Q: The target is an IrrE N-terminal-like domain-containing protein from Burkholderiaceae: MSDADNRPYVMRGNRVAHRSAIEIVQSAETFCRLFRVSRKTRRDIAKFIESLSTRSICIDLIEDHKWLWFTDAICSPETFTILVPESTYTKACNGDETAISTICHEIGHLVLAHKAVLHNEKSAKPLQGEDAEWQADAFADYLMARMGMTPSTQLTLDFRDEE

The starting minibinder is: MSSSSERLPEFLREKIREIRRKIEEKGATGKLEELIKKYEEGDEEEVVEEIEELLRELGLEPTFKPMFALLSIIIREADSRKRR

In silico complex, binder last:
Amino acid sequence: MSDADNRPYVMRGNRVAHRSAIEIVQSAETFCRLFRVSRKTRRDIAKFIESLSTRSICIDLIEDHKWLWFTDAICSPETFTILVPESTYTKACNGDETAISTICHEIGHLVLAHKAVLHNEKSAKPLQGEDAEWQADAFADYLMARMGMTPSTQLTLDFRDEE
Amino acid sequence: MSSSSERLPEFLREKIREIRRKIEEKGATGKLEELIKKYEEGDEEEVVEEIEELLRELGLEPTFKPMFALLSIIIREADSRKRR
Repeated sequence: MSDADNRPYVMRGNRVAHRSAIEIVQSAETFCRLFRVSRKTRRDIAKFIESLSTRSICIDLIEDHKWLWFTDAICSPETFTILVPESTYTKACNGDETAISTICHEIGHLVLAHKAVLHNEKSAKPLQGEDAEWQADAFADYLMARMGMTPSTQLTLDFRDEE
Repeated sequence: MSSSSERLPEFLREKIREIRRKIEEKGATGKLEELIKKYEEGDEEEVVEEIEELLRELGLEPTFKPMFALLSIIIREADSRKRR
């Protein structure tokens, strides 16, 4: 049975209302129009991050020695805030694409209204589109593409062609 | 996207309904129409600035959720018109 054709999807994050890739792209595109996300944005990531506060998306920088999590950032949906260790913020502002993607991923949680939800133990088999982490990754991927960047795991062969 | 699709987060659907109701109450349908036309003409930066002003006229703070909701209304209406 380890080779079963119907192995259930393994959730990476909280189970949320289903969204297709198209639905996520629509939200990400609207976000990008609102905040003027483009290839020019990567020239000044600090300006992009600071612009979020104009619409009350809060960025709370935490000194690295006070950072208590294994992640490189975290969101607090209840306060509409992204908590970011200073090292992640510094890397993002210096153009580190992994750090930028991390911040975009947390923005995705806020834009898509992801909440901590008790496990639905009686529900049908979970689907990829019900995984908050998958949704936030899809959101971040769209933003990275709009800025002319790619996920760091795919950079080796293509990084010089379009830029 | 009130009745035809539920692909949006719950808060967005409620915010869209609230904004549409306030636009009607304040008689601002003509202003919304002007914004949709400006968006169709490619004046997106001007539209974002004017959305902020419209929200304040409706008694709403131009924070993320109202801004995102009103822009979503404009984009969807403009896209719908392209398909006729």

A: All structures and binding changes here are predictions, not measurements.

Q: Binder Y39, in helix 2, hydrogen-bonds to and rests against target R33, while E49, in helix 3, has no steady contact. Do Y to T at position 39 and E to D at position 49 give the target a stronger partner?

A: Yes, a stronger predicted partner, and this variant becomes the baseline. T39 only grazes R33, while D49 forms a salt bridge with target R36. That pairing may help, but neither swap is isolated.

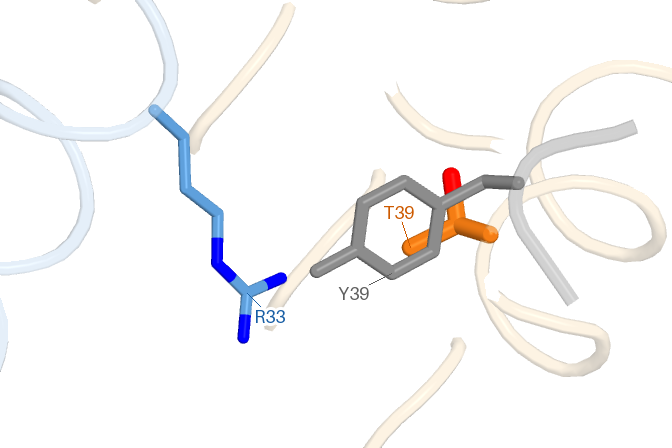
Y to T at position 39 beside target R33, with the old side chain gray, the new one orange and target residues blue. In every panel, a dashed line is a polar contact in that particular model; the description keeps to bonds found in a majority of the models.

Q: In binder helix 4, F68 lies against target S27, T30, F31 and V111, and R76 against target Q26. Should I worry about F to L at position 68 with R to Q at position 76?

A: Yes, binding is predicted to worsen greatly. The variant cannot be placed reliably, so its contacts are unknown. Leucine may be too small to replace the ring.

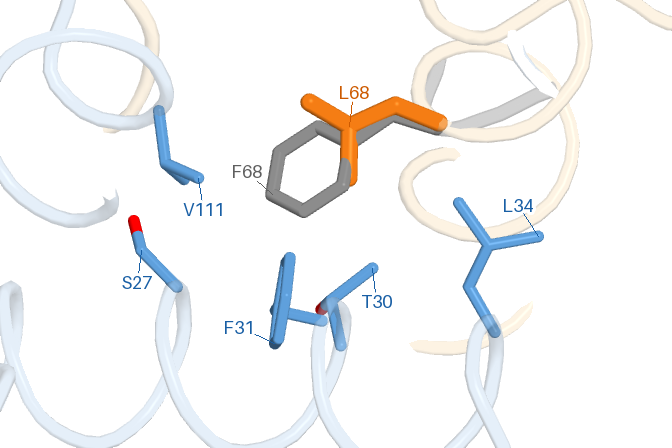
F to L at position 68, near target S27, T30, F31 and V111.

Q: If I pair F to L at position 68 with R to V at position 7, a loop residue grazing target E23, does binding go down?

A: Yes, predicted binding drops sharply. V7 meets target E23 and Q26, but L68 keeps only target T30, and binder T63 leaves target S56. The shared swap at 68 is the likely cause in both variants.

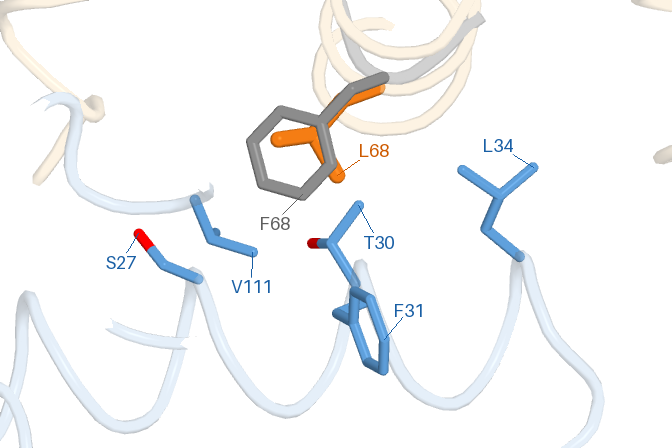
F to L at position 68, with target T30, F31 and V111.

Q: Binder E44, in helix 3, forms a salt bridge with target R33, and L71, in helix 4, touches target T30, R33 and L34. With E to Q at position 44 and L to Q at position 71, would binding suffer?

A: Yes, modelled binding suffers badly. Q44 touches R33 without the bridge and Q71 keeps only T30, though binder P9 gains target A113. Polar glutamine probably suits the greasy L34 poorly, but either swap could contribute.

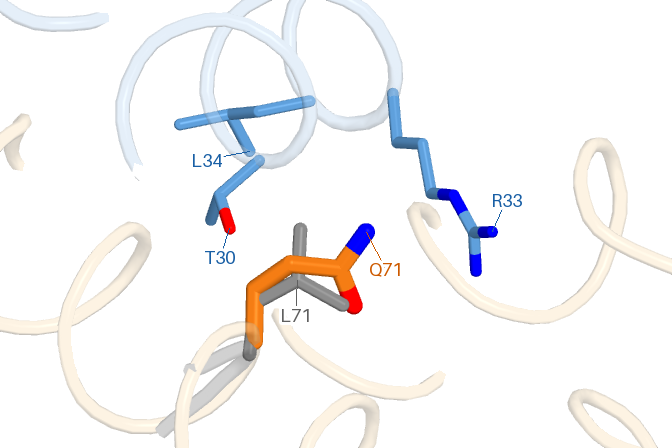
L to Q at position 71, beside target T30, R33 and L34.

Q: Returning to the ring against target F31 and the arginine against target Q26, should I prioritize F to A at position 68 with R to F at position 76?

A: No, predicted binding falls steeply. A68 just brushes target T30 and L34, F76 finds no steady partner, and binder I75 loses T30. Alanine probably leaves the ring's space empty.

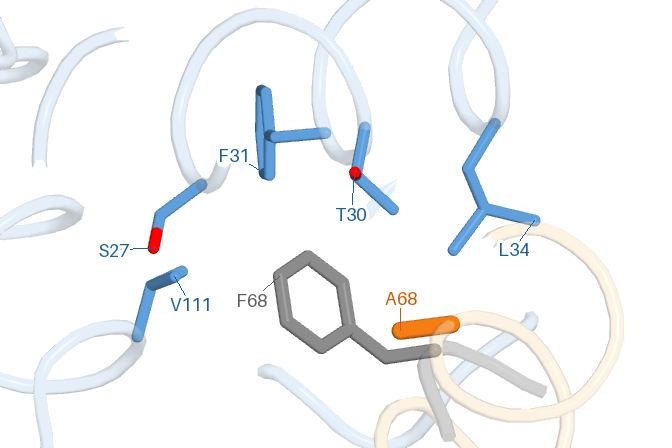
F to A at position 68, near target T30, F31 and L34.

Q: Binder F11, in helix 1, rests on target A113, and T39 grazes target R33. Do F to Y at position 11 and T to E at position 39 make a stronger partner than the baseline?

A: No, a roughly equivalent one is predicted, so the baseline stays. Y11 keeps A113 and hydrogen-bonds to the target's V111 backbone. Binder E39 and R7 form salt bridges with target R33 and E23 respectively. Binder I75 loses target T30 and R33, perhaps offsetting the gains.

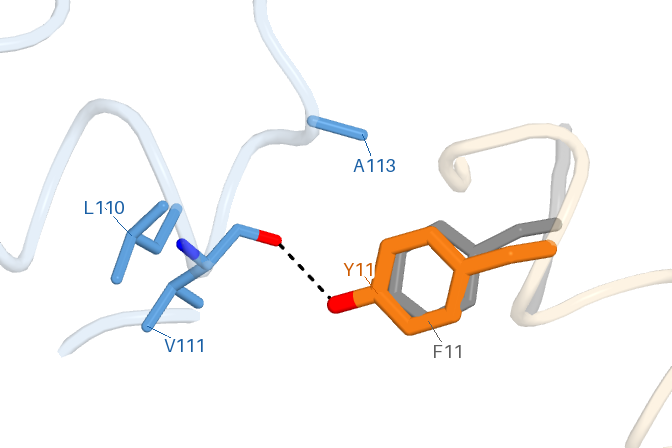
F to Y at position 11, beside target V111 and A113.

Q: Binder L12, in helix 1, has no steady contact, while E45, in helix 3, lies against target R36 in a salt bridge. Should I fear L to V at position 12 with E to D at position 45?

A: No, they seem to leave predicted binding alone, and neither is kept. V12 still lacks a partner, D45 hardly reaches R36, and binder K65 gains target F80. The bridge from 45 appears dispensable here.

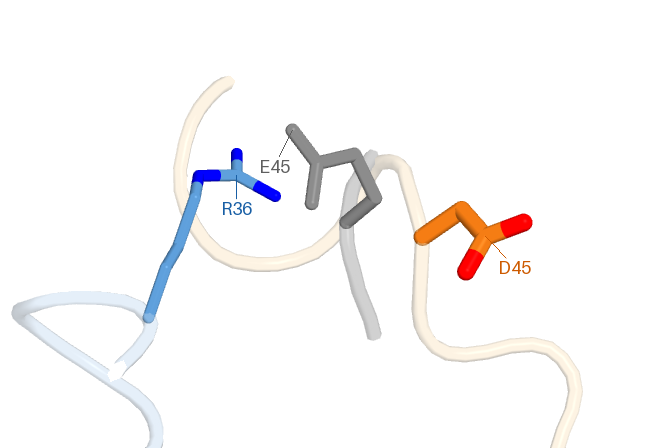
E to D at position 45, beside target R36.

Q: If I introduce F to Q at position 11 and E to K at position 44, which touch target A113 and R33 respectively, does binding go down?

A: Yes, it is expected to drop. Both contacts persist, but K44 puts a positive charge beside the positive R33. Repulsion is a plausible cause, though losing the ring at 11 may also matter.

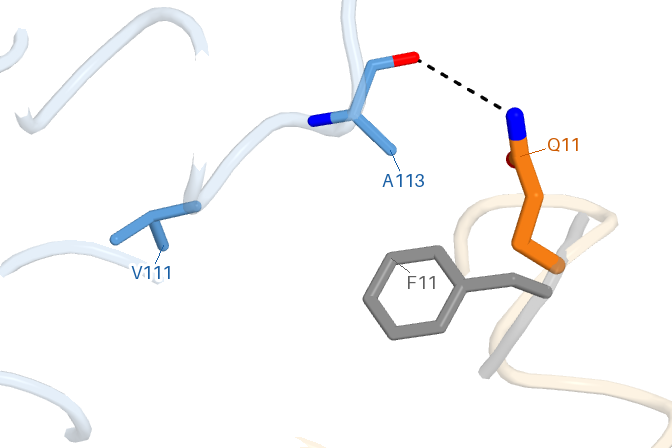
F to Q at position 11, near target V111 and A113.

Q: Binder E45 pairs with target R36, and loop residue T63 sits against target S56. Would binding suffer from E to D at position 45 with T to W at position 63?

A: Yes, severely in the prediction, and no dependable bound arrangement emerges. Since D45 is tolerated alongside V12, suspicion falls on tryptophan, which may be too bulky for this loop.

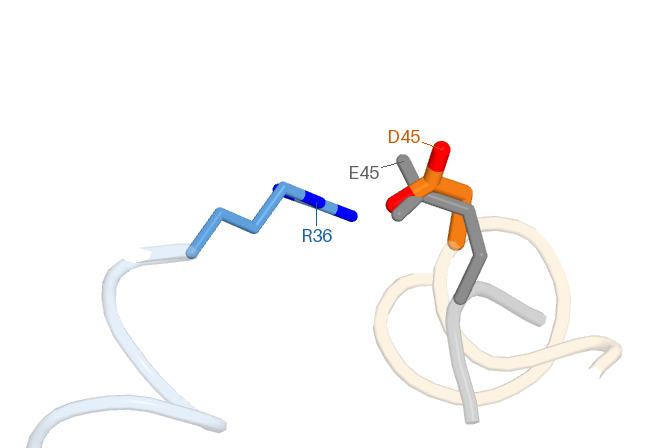
E to D at position 45 near target R36, with the variant overlaid on the baseline's pose.

Q: Binder F11 touches target A113, and M67, in helix 4, touches target L34 and R55. Should I prioritize F to L at position 11 with M to E at position 67?

A: No, computed binding falls a long way. L11 only skims target R19 and A113. E67 keeps both neighbours and adds a salt bridge with R55, but binder P62 loses its backbone hydrogen bond to R55. A charge against L34 may cost more than the bridge repays.

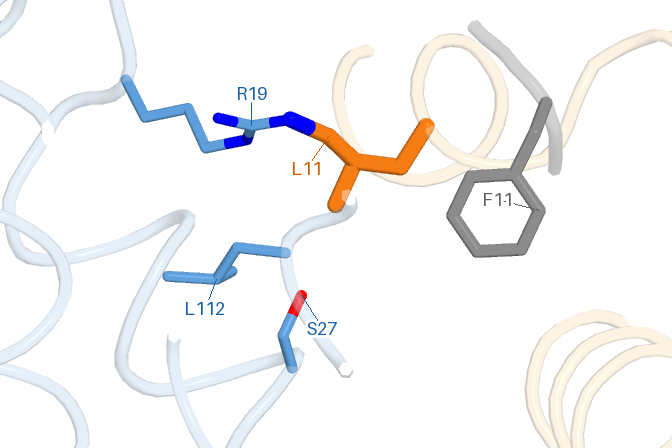
F to L at position 11 near target R19, S27 and L112, with the old binder overlaid on the new pose.

Q: Binder E45 and D49 both form salt bridges with target R36. Do E to D at position 45 and D to E at position 49 make a stronger partner?

A: No, a comparable one in the prediction, so the baseline stands. D45 makes a backbone hydrogen bond with R36, which E49 scarcely touches. This arginine seems to tolerate different arrangements of nearby acids.

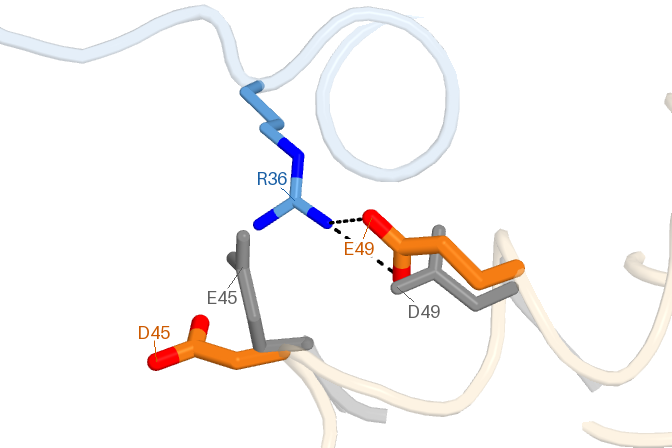
E to D at position 45 and D to E at position 49, around target R36.

Q: Binder loop residue P9 grazes target R19. F64, in helix 4, nestles among target L34, F35, R55, I57, F80 and V111, with a backbone-to-backbone hydrogen bond to R55. Should I worry about P to M at position 9 with F to Q at position 64?

A: Yes, binding is predicted to be much worse, with no trustworthy placement to show contacts. Glutamine is probably a poor match for that hydrophobic pocket.

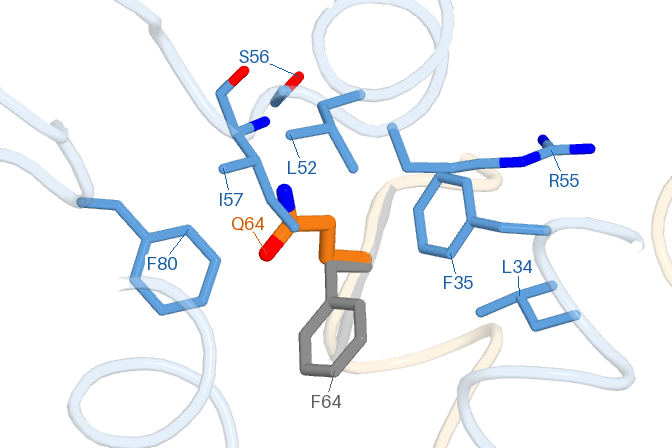
F to Q at position 64 among target L34, F35, I57 and F80, with the variant overlaid on the baseline's pose.

Q: Binder F64 fills that pocket, and loop residue P62 makes a backbone hydrogen bond to target R55. With P to Q at position 62 and F to V at position 64, does binding go down?

A: Yes, modelled binding plunges. Q62 merely brushes target T54 and R55. V64 keeps its backbone bond and target I57 and F80, but loses L34, F35 and V111, suggesting that a small hydrophobic group is insufficient.

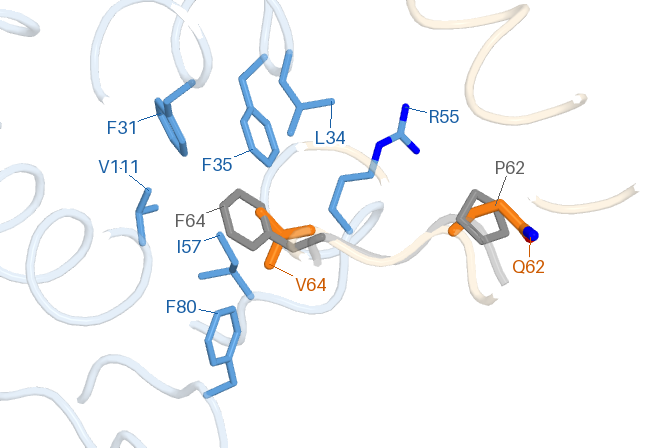
F to V at position 64 and P to Q at position 62, near target R55, I57 and F80.

Q: Would binding suffer from F to I at position 64, in the same pocket, plus E to K at position 6, a loop site without steady contact?

A: Yes, it is expected to suffer heavily. K6 also lacks a partner. I64 retains the backbone bond and target F35, R55 and F80, but misses L34, I57 and V111. A branched chain apparently cannot span the pocket as the ring does.

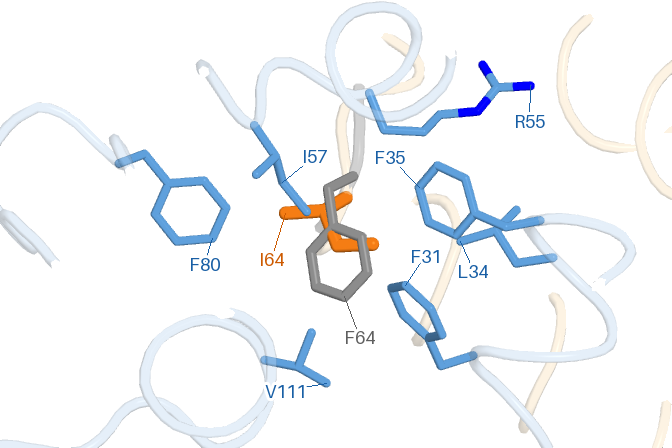
F to I at position 64, among target L34, F35, I57, F80 and V111.

Q: Binder E44 and E45 form salt bridges with target R33 and R36 respectively. Should I prioritize E to Y at position 44 with E to D at position 45?

A: Yes, predicted binding rises, and this variant becomes the baseline. Y44 lies against R33 without a bridge, while D45 meets R36 with both a salt bridge and a backbone hydrogen bond. Aromatic rings often sit well against arginine, and earlier D45 variants show no gain, so tyrosine or the combination may be responsible.

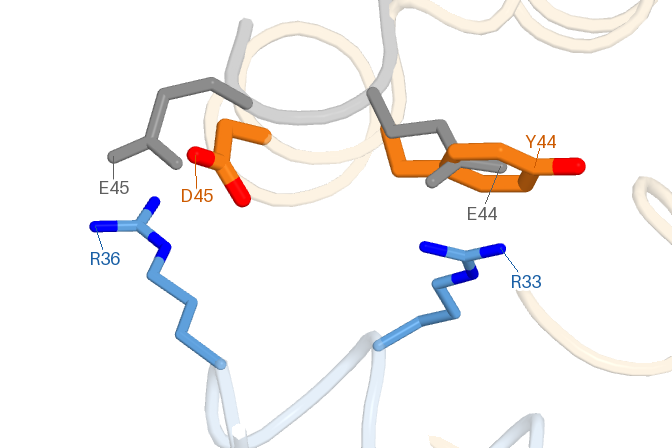
E to Y at position 44 and E to D at position 45, beside target R33 and R36.

Q: Binder D45 now holds target R36, and P62 still bonds to target R55. Should I be wary of D to W at position 45 with P to Q at position 62?

A: Yes, predicted binding is far weaker. W45 touches target R33 and R36 and keeps the backbone bond, but the salt bridge goes, Q62 has no steady contact and the binder shifts. Added bulk or a looser loop could be the cause.

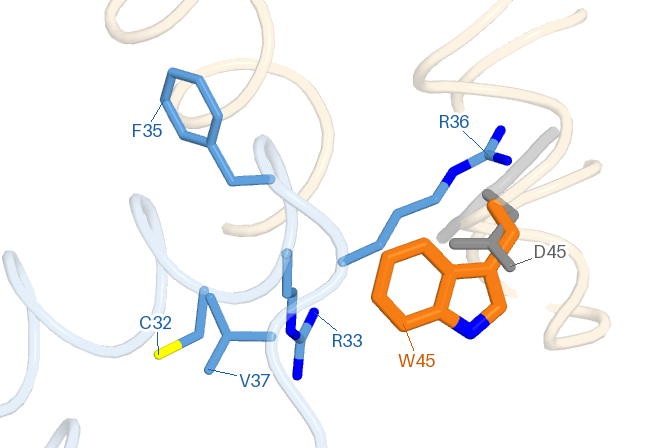
D to W at position 45, near target R33 and R36.

Q: Binder R7 now has no steady contact, and F11 still touches target A113. If I introduce R to K at position 7 and F to Y at position 11, does binding go down?

A: No, computed binding holds about steady, and the baseline stays. K7 grazes target E23, Y11 adds a hydrogen bond to the target's V111 backbone, and binder F64 and K65 gain target F31 and F80 respectively. These extra contacts leave the flat result unexplained.

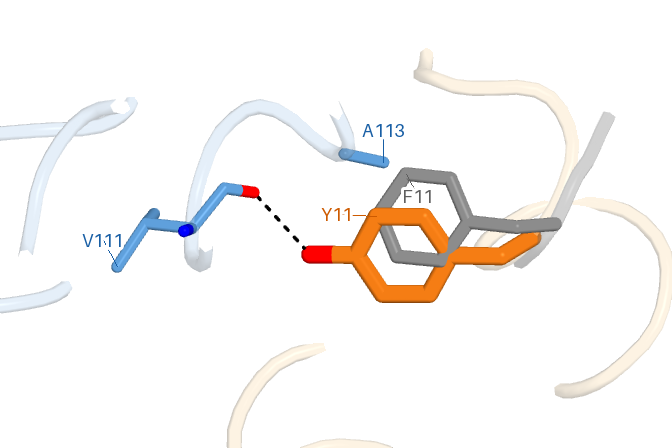
F to Y at position 11, with target V111 and A113.

Q: Binder E52, in helix 3, forms a salt bridge with target R55, and K65, in helix 4, skims target F80. Would binding suffer from E to W at position 52 with K to G at position 65?

A: Yes, a large loss is predicted. W52 hardly meets R55, G65 has no steady contact, and binder D45 and P62 lose their backbone hydrogen bonds to the target. The missing charge pair may matter, and glycine may loosen the helix.

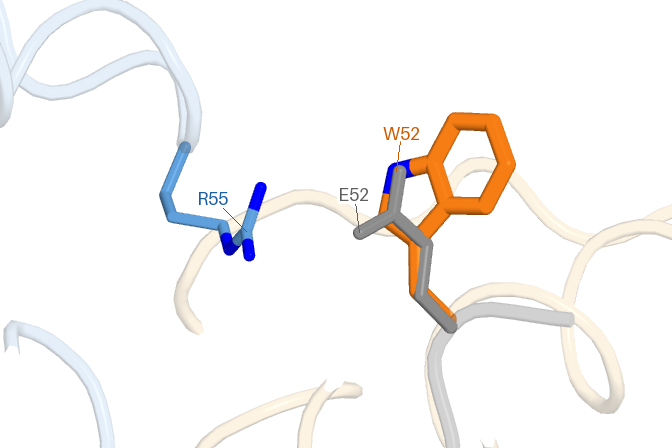
E to W at position 52, beside target R55.

Q: Which design comes out best overall?

A: The one carrying Y to T at position 39, E to Y at position 44, and E to D at positions 45 and 49, which is predicted to bind better than the start: MSSSSERLPEFLREKIREIRRKIEEKGATGKLEELIKKTEEGDYDEVVDEIEELLRELGLEPTFKPMFALLSIIIREADSRKRR

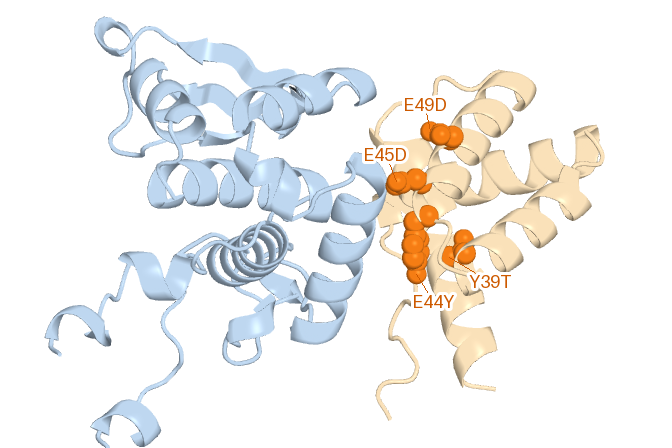
The final complex, with the target pale blue, the binder pale orange and the changed side chains as orange spheres.

Q: What does this target want from a binder?

A: The predictions favor a hydrophobic face on binder helix 4: phenylalanine at 64 for the pocket around target F35, I57 and F80, another at 68 against target F31 and V111, and nonpolar M67 and L71 over target L34. Around that core, they favor binder Y44 against target R33, acids at 45 and 49 near target R36, and binder E52 and P62 holding target R55.

Because the swaps come in pairs, individual roles remain inferences. Still, the predictions argue against smaller or polar side chains in the core, a positive charge at 44, and tryptophan at 45, 52 or 63.